Designing a minibinder against the ribosomal silencing factor RsfS

The target was RsfS from a Verrucomicrobiales bacterium, a member of a protein family that keeps the ribosomal subunits apart.

Target sequence: MPNKTPETAPRQLAILCAELADKVKAEDVRVLDVRGVSGVTDYFVLATGNNEPHVRAIWNEIARRTKELHLTTTRNPEGARSGKWVVLDFYDVVVHVLHRDQRTEYDLDALWNDAPTVPLPFIEKATA

Starting binder, 77 residues: SRRRRRRRRRLRKLVKALKKFLRELLKFLAELGSEDIQVMAYMAFLRIIRKITKDNKERKALYKAMMEVLREYRKQQ

Folding the sequences together gives this model.
């Protein structure tokens, strides 16, 4: 197998999704490398919206760009209308765009707290 | 150990029961014409998973089972 293609493509998609979320000012953007710990995907992307319209803006930007790359799901992302929790499942990458209330309530970060974080140098680190 | 083996058997039974329940729930919600069926199931099951166990390895196994069923459902649509 080519050394870069299978491993690099899902990682690159995850980073792209994070970049797109950051472009529309999503908060708490993280990419989790869950290869070897999840059994269902290679990467999780987490992004938080401040309100329902912001959550919709975040997932719309991701969906628009990934559609141009022919990576879209076959239908509207789950949760798109509510603006509380949107899941974009690209199989090797799963993107969660959550309203901040849902980010806190479900605490997906804790479920995968043993997974390495992928560095995102285009996003400044949060201070305390 | 015998305790570890007993826990694995219980988890396998729980995973099987959860997958069966989720398939029936998705079918029921689809018959009602609900939108966002998968997110509703996702939210409910994350709450259930957190109540069933405090063990993070078990929670990951249950999360995996949920995702397998949701992906299976989506392919059939």
């Amino acid at each position: 197998m080519p050394n870069k293609t299978p491993e690099t493509a899902p990682r690159q998609l995850a980073i792209l999704c994070a970049e797109l979320a950051d472009k529309v000012k999503a908060e708490d953007v993280r990419v989790l490398d869950v290869r070897g710990v999840s059994g269902v995907t290679d990467y999780f992307v987490l992004a938080t919206g401040n309100n329902e319209p912001h959550v919709r803006a975040i997932w719309n930007e991701i969906a628009r760009r990934t559609k141009e790359l022919h990576l879209t799901t076959t239908r509207n992302p789950e949760g798109a209308r509510s603006g509380k929790w949107v899941v974009l499942d690209f199989y090797d990458v799963v993107v969660h765009v959550l309203h901040r209330d849902q980010r806190t309530e479900y605490d997906l970060d804790a479920l995968w707290n043993d997974a390495p974080t992928v560095p995102l140098p285009f996003i400044e680190k949060a201070t305390a | 150990s015998r305790r570890r083996r007993r826990r694995r058997r219980r988890l396998r039974k729980l995973v099987k029961a959860l997958k069966k329940f989720l398939r029936e729930l998705l079918k029921f919600l689809a018959e009602l014409g609900s939108e966002d069926i998968q997110v509703m199931a996702y939210m409910a099951f994350l709450r259930i998973i957190r109540k069933i166990t405090k063990d993070n390895k078990e929670r990951k196994a249950l999360y995996k089972a949920m995702m397998e069923v949701l992906r299976e459902y989506r392919k059939q649509q």

The site on the target spanned a sheet bearing W85, V87 and D89, a helical stretch from E105 to W112, and loops around V40 and E78. The binder faced it with its second and third helices and a loop. All structures and outcomes here came from computation, not measurement, and may not reflect real binding. Each trial was compared with the baseline, the best design up to that point.

Trial 1. Q38F replaced a glutamine in the second helix that lay against target E78 and hydrogen-bonded to it. Predicted binding held steady, and the baseline stayed. The ring still rested on E78, which gained a salt bridge to binder R74, perhaps offsetting the lost hydrogen bonds.

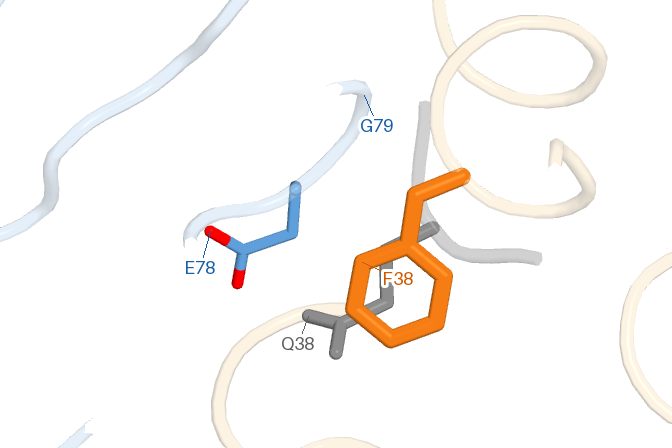
Q38F beside target E78 and G79, with the old side chain gray, the new one orange and target residues blue. Here and below, any dashes link polar atoms that lie close in one sampled model; the description keeps to bonds found in a majority of the models.

Trial 2. D36E+Q38T+Y42F+R71E altered the binder's contacts with target G79, E78 and W85, along with R71's bonds to target V40, Y91 and D89. In the model this was a severe downgrade. No reliable pose emerged. An acid facing D89 may have been repelled, but no single change could be blamed.

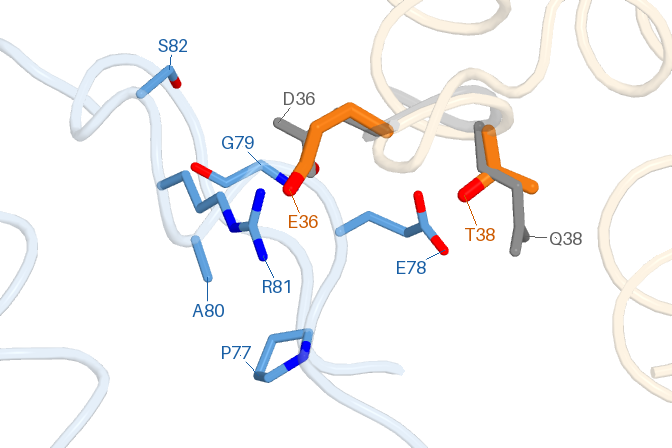
D36E and Q38T near target E78, G79 and R81, with the variant laid onto the earlier pose.

Trial 3. L46F enlarged a second-helix leucine nestled against target W85, Y106 and L108. It left the design a stronger predicted binder and was carried forward. Phenylalanine kept those partners and also reached target L111, probably filling this hydrophobic patch more completely.

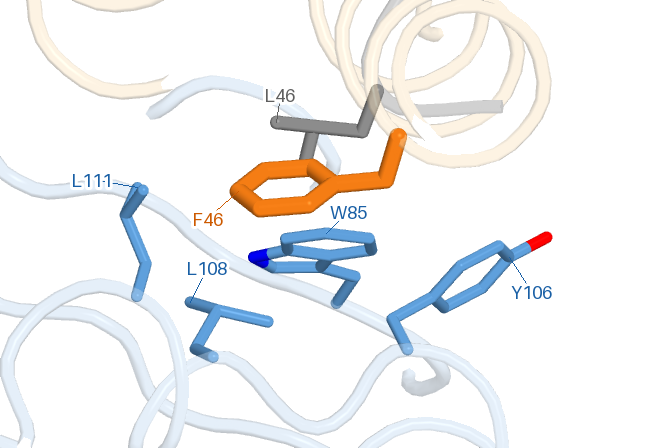
L46F among target W85, Y106, L108 and L111.

Trial 4. M43F+R47M+R50M+R71L replaced a methionine touching target W85 and Y106, and arginines bonded to target E105, Y106, V40, Y91 and D89. Carrying these, the binder was expected to bind far worse. The pose shifted, the arginines' polar bonds vanished, and binder V39 and Y42 left target W85. Nonpolar replacements could not supply those bonds, though each change's share was unclear.

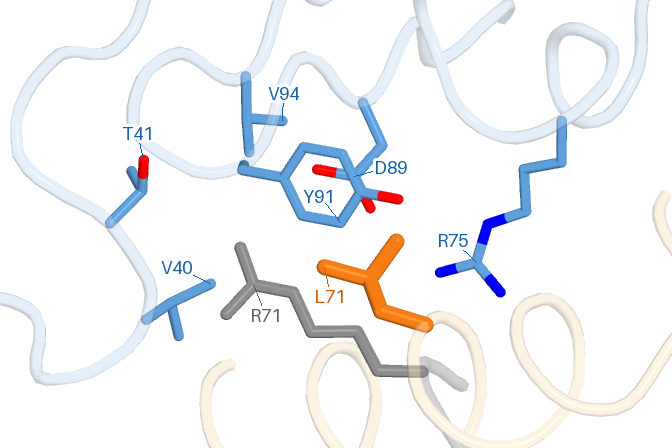
R71L near target V40, D89 and Y91.

Trial 5. F46A removed the ring that touched target W85, Y106, L108 and L111. Predicted binding deteriorated. Alanine retained W85 and Y106 but fell short of the leucines, presumably leaving the patch underfilled.

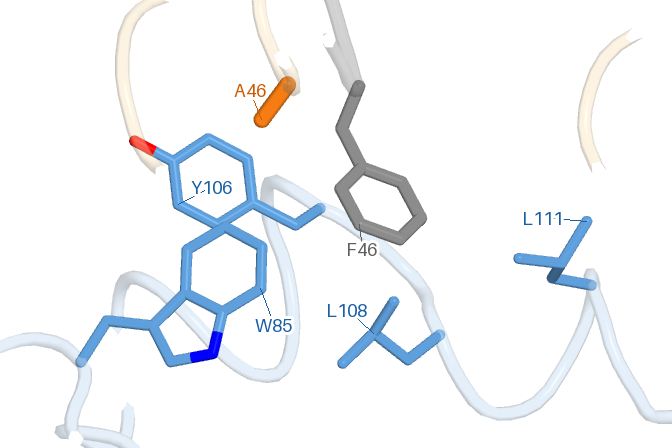
F46A with target W85, Y106, L108 and L111.

Trial 6. E35Q+Y42F+N56L+K60T changed a glutamate grazing target R81, a tyrosine on the target's sheet, and third-helix residues bonded to target L111 and D114. The set was a large computed downgrade. F42 kept the tyrosine's partners, while L56 and T60 both found target W112. Losing the L111 backbone bond and D114 salt bridge may have outweighed those contacts.

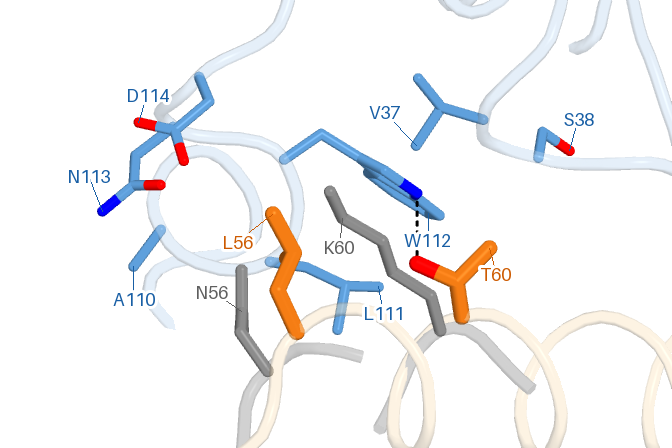
K60T and N56L near target L111, W112 and D114.

Trial 7. Y42S shortened the second-helix residue lying across target W85, V87 and H96. It left a weaker predicted binder. Serine reached only W85, and binder F46 lost target L111, suggesting that a long side chain here also steadied its neighbors.

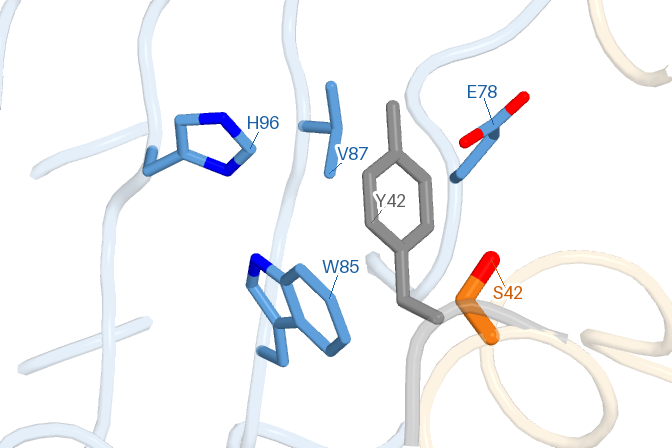
Y42S with target W85, V87 and H96.

Trial 8. F46H put a smaller, polar ring where phenylalanine met target W85, Y106, L108 and L111. This variant was expected to bind worse than the baseline. Histidine missed L111, and its nitrogens probably suited the oily surroundings poorly.

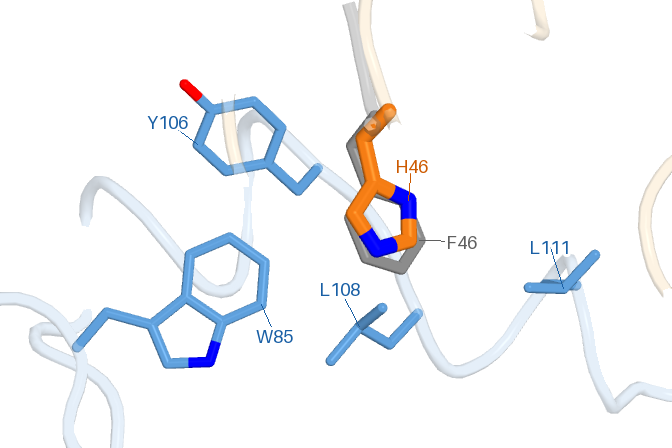
F46H among target W85, Y106, L108 and L111.

Trial 9. F46E+K60Y changed the same phenylalanine and a lysine that lay along target L111 and W112 and paired with D114. Modelled binding deteriorated sharply, and the binder could not be placed with confidence. Burying a charge in the hydrophobic patch was a plausible cause, although K60Y may have contributed.

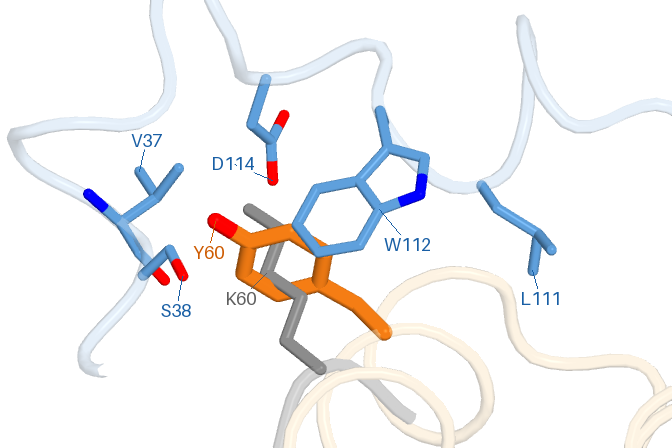
K60Y near target L111, W112 and D114.

Trial 10. V39G+R47V trimmed a valine touching target E78 and W85, and an arginine bonded to target E105 and Y106. The pair was a predicted upgrade and entered the baseline. The new residues only brushed W85 and Y106, respectively, but binder R50 formed a salt bridge with target E105, and binder D36 bonded to target S82. Less bulk may have let the helix settle differently; the contacts gave no firm explanation.

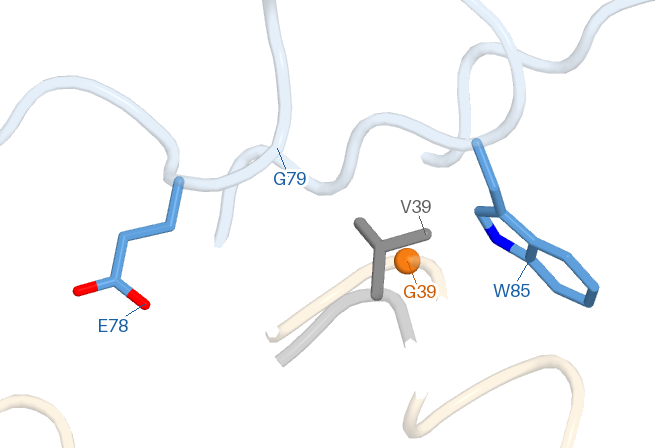
V39G near target E78, G79 and W85.

Trial 11. Y42R exchanged the tyrosine on target W85, V87 and H96 for a long, charged residue. The result was a stronger predicted binder and the new baseline. Arginine still covered W85 and V87 and added a hydrogen bond to the W85 backbone. It apparently offered the reach that serine lacked, with a tip suited to the nearby acidic E78.

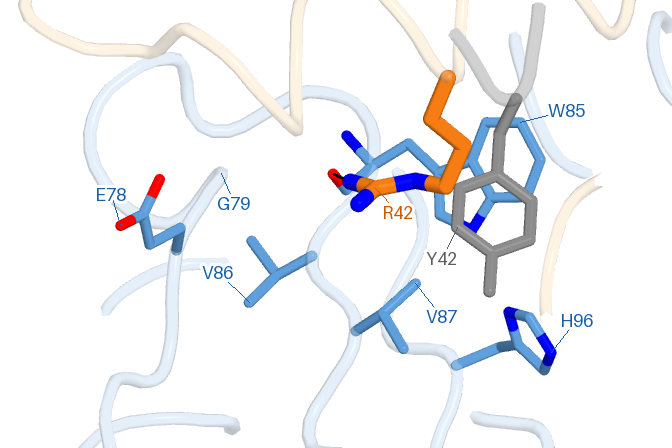
Y42R with target E78, W85, V87 and H96.

Trial 12. F46S+R50Y replaced the ring in the hydrophobic patch and an arginine bonded to the backbone of target E105 and Y106. Carrying both, the binder was expected to bind far worse. Y50 kept only the bond to Y106. S46 lost target L108 and L111, as alanine had, which probably explained part of the decline.

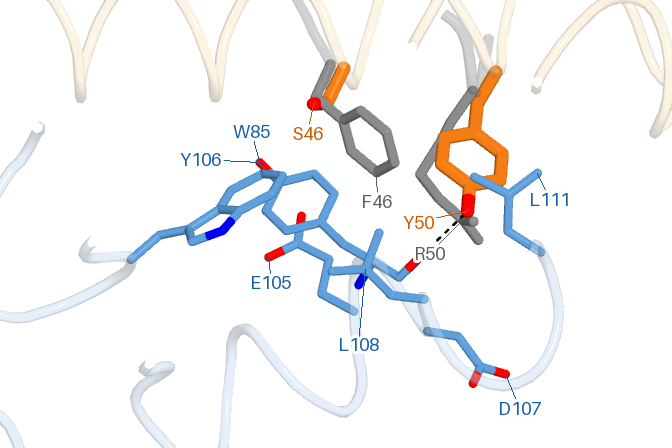
F46S and R50Y near target W85, E105, Y106, L108 and L111.

Trial 13. N56M replaced an asparagine that bonded to the backbone of target A110 and touched L111. Computed binding was about level, so the baseline stood. Methionine gave up the bond but stayed against L111, where nonpolar contact may have compensated.

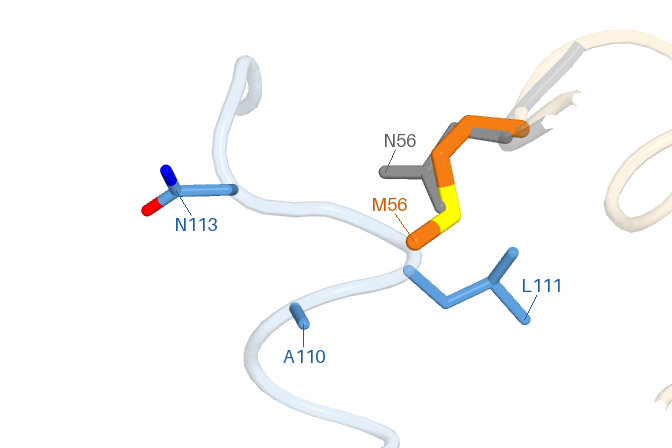
N56M beside target A110, L111 and N113.

Trial 14. R74K altered a third-helix arginine paired with target D89. The change was neutral for predicted binding and was not adopted here. Lysine paired instead with target E78 and bonded to the N76 backbone, apparently an even trade between acidic partners.

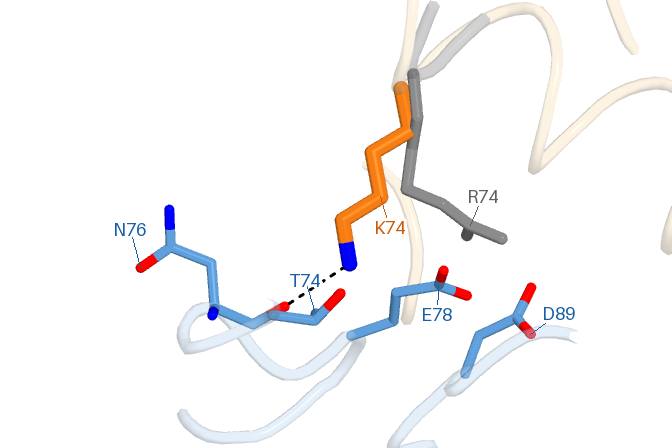
R74K with target N76, E78 and D89.

Trial 15. Q38L+N56Q+K60Q+R74K changed residues touching, in order, target E78, A110 and L111, the L111 to D114 stretch, and D89. Together they made a stronger predicted binder, and all were kept. Q56 hydrogen-bonded to target N113 and the A110 and L111 backbone, and Q60 to D114 and the L111 backbone. L38 rested on target E78, while K74 bridged E78 and D89 despite the like charge of nearby target R75. Binder R42 lost its backbone bond. The glutamines' network was a plausible source of the gain, but neither was tested alone.

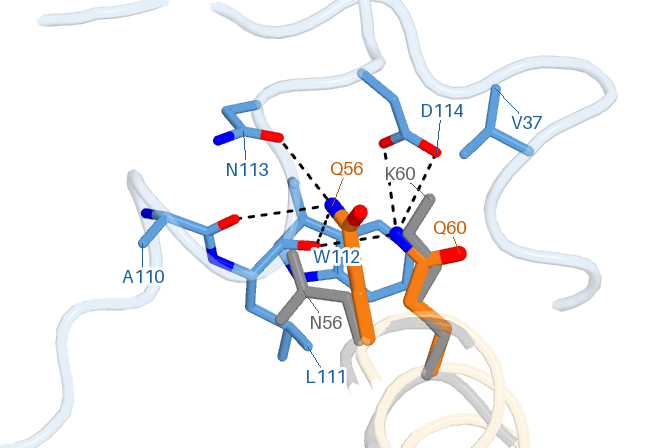
K60Q and N56Q along target A110, L111, W112, N113 and D114.

Trial 16. E35F replaced a loop glutamate that formed a salt bridge with target R81. The variant was expected to bind much like the baseline, which was retained. The ring lay against R81, and since aromatic faces can associate with arginine, one modest interaction may have replaced another.

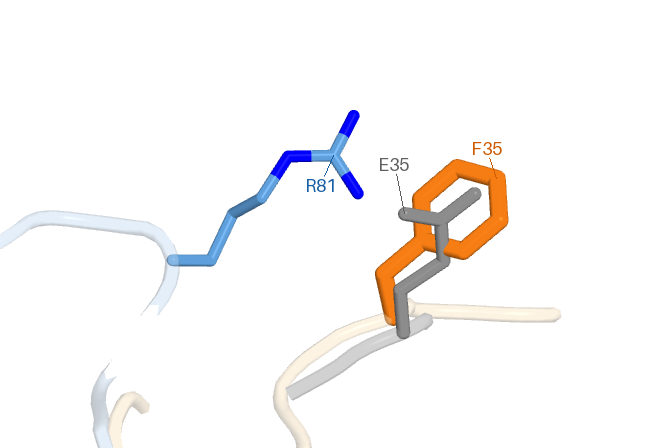
E35F beside target R81.

Trial 17. Q56Y+Q60N+M67L+K74H altered the glutamines bonded along target A110 to D114, a methionine on target V40 and V94, and the lysine between target E78 and D89. Predicted binding fell steeply. Y56 merely rested on A110, N60 made only glancing contacts, L67 lost V94, and H74 left the acids for target T74. The combined loss of bonds along the third helix was the likely cause.

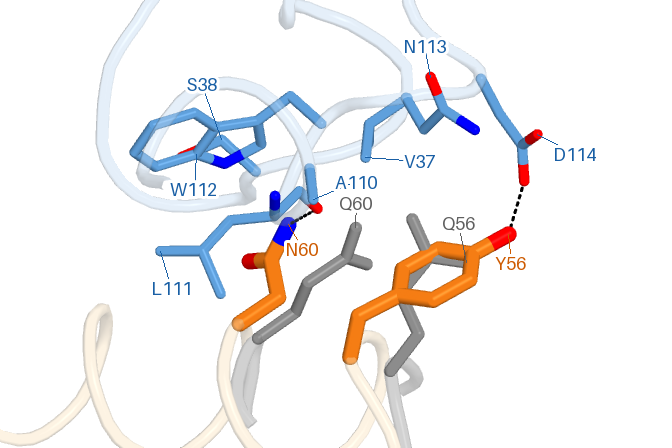
Q56Y and Q60N near target A110, L111, W112 and D114.

Trial 18. E35I+L38F+R50K+Y63K changed the partners of target R81, E78 and Y106, and a tyrosine set against target F44, H96 and W112. In the model this was a major downgrade, with no dependable binding arrangement. Placing lysine among aromatic rings was a reasonable suspect, though the changes were not separated.

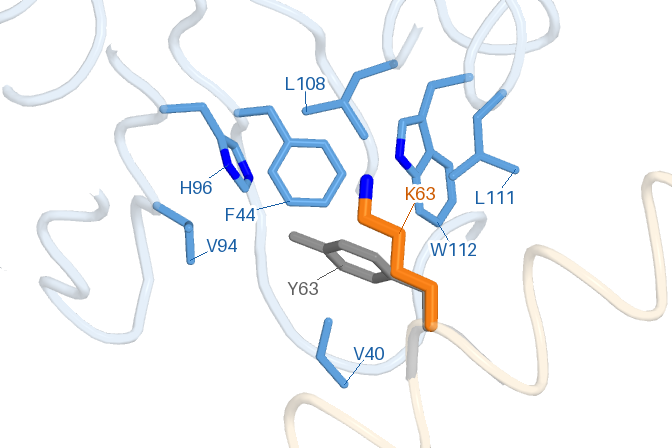
Y63K among target F44, H96 and W112, with the variant laid onto the earlier pose.

Trial 19. R71M replaced the arginine that paired with target D89 and bonded to the backbone of V40 and Y91. It left a weaker predicted binder. Methionine made no lasting contact, and binder Y63 and M67 lost packing against target H96 and V94. The arginine's charged, hydrogen-donating tip probably anchored this part of the helix.

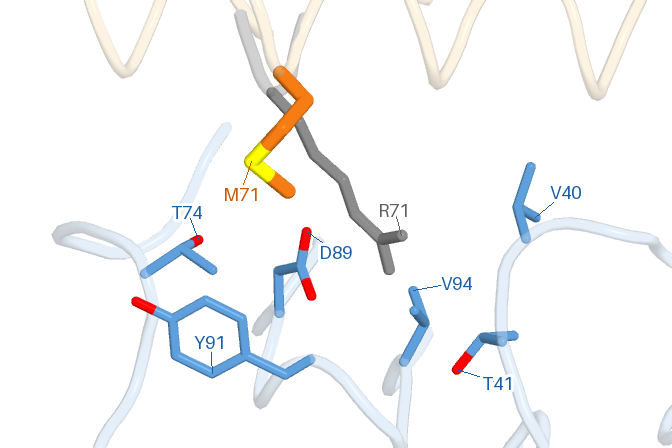
R71M near target V40, D89, Y91 and V94.

The best design came from trial 15 and carried Q38L+V39G+Y42R+L46F+R47V+N56Q+K60Q+R74K. It was predicted to bind far better than the start, with a confidently modelled interface.

Final binder: SRRRRRRRRRLRKLVKALKKFLRELLKFLAELGSEDILGMARMAFFVIIRKITKDQKERQALYKAMMEVLREYKKQQ

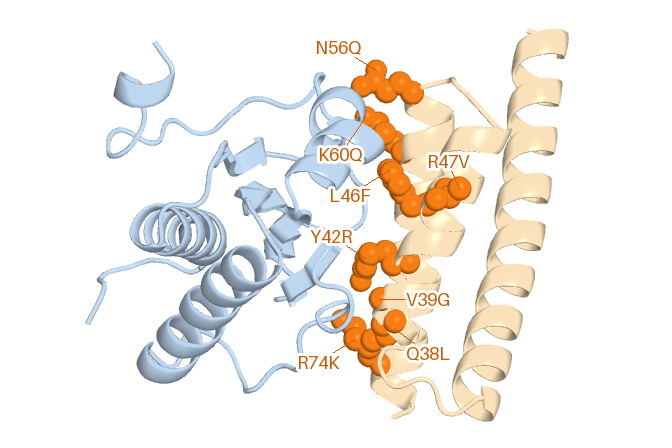
The final complex, with the target pale blue, the binder pale orange and side chains that differ from the start as orange spheres.

The predictions favored a hydrophobic center with polar anchors around it. Binder position 46 did best with a large nonpolar ring spanning target W85, Y106, L108 and L111. Position 42 needed reach across the sheet, preferably from arginine, which in the final design also paired with target E78. Position 71 favored arginine facing target D89 and the neighboring backbone. The clearest things to avoid were small or polar residues at 46, a short one at 42, and loss of the arginine at 71.

On evidence from combined changes only, the predictions also favored glutamines at binder positions 56 and 60, smaller residues at 39 and 47, and keeping R50, Y63 and M67 against target Y106, the aromatic cluster around W112, and V40 and V94, respectively. Binder positions 35 and 38 each tolerated phenylalanine, and position 74 accepted either arginine or lysine beside the target's acids.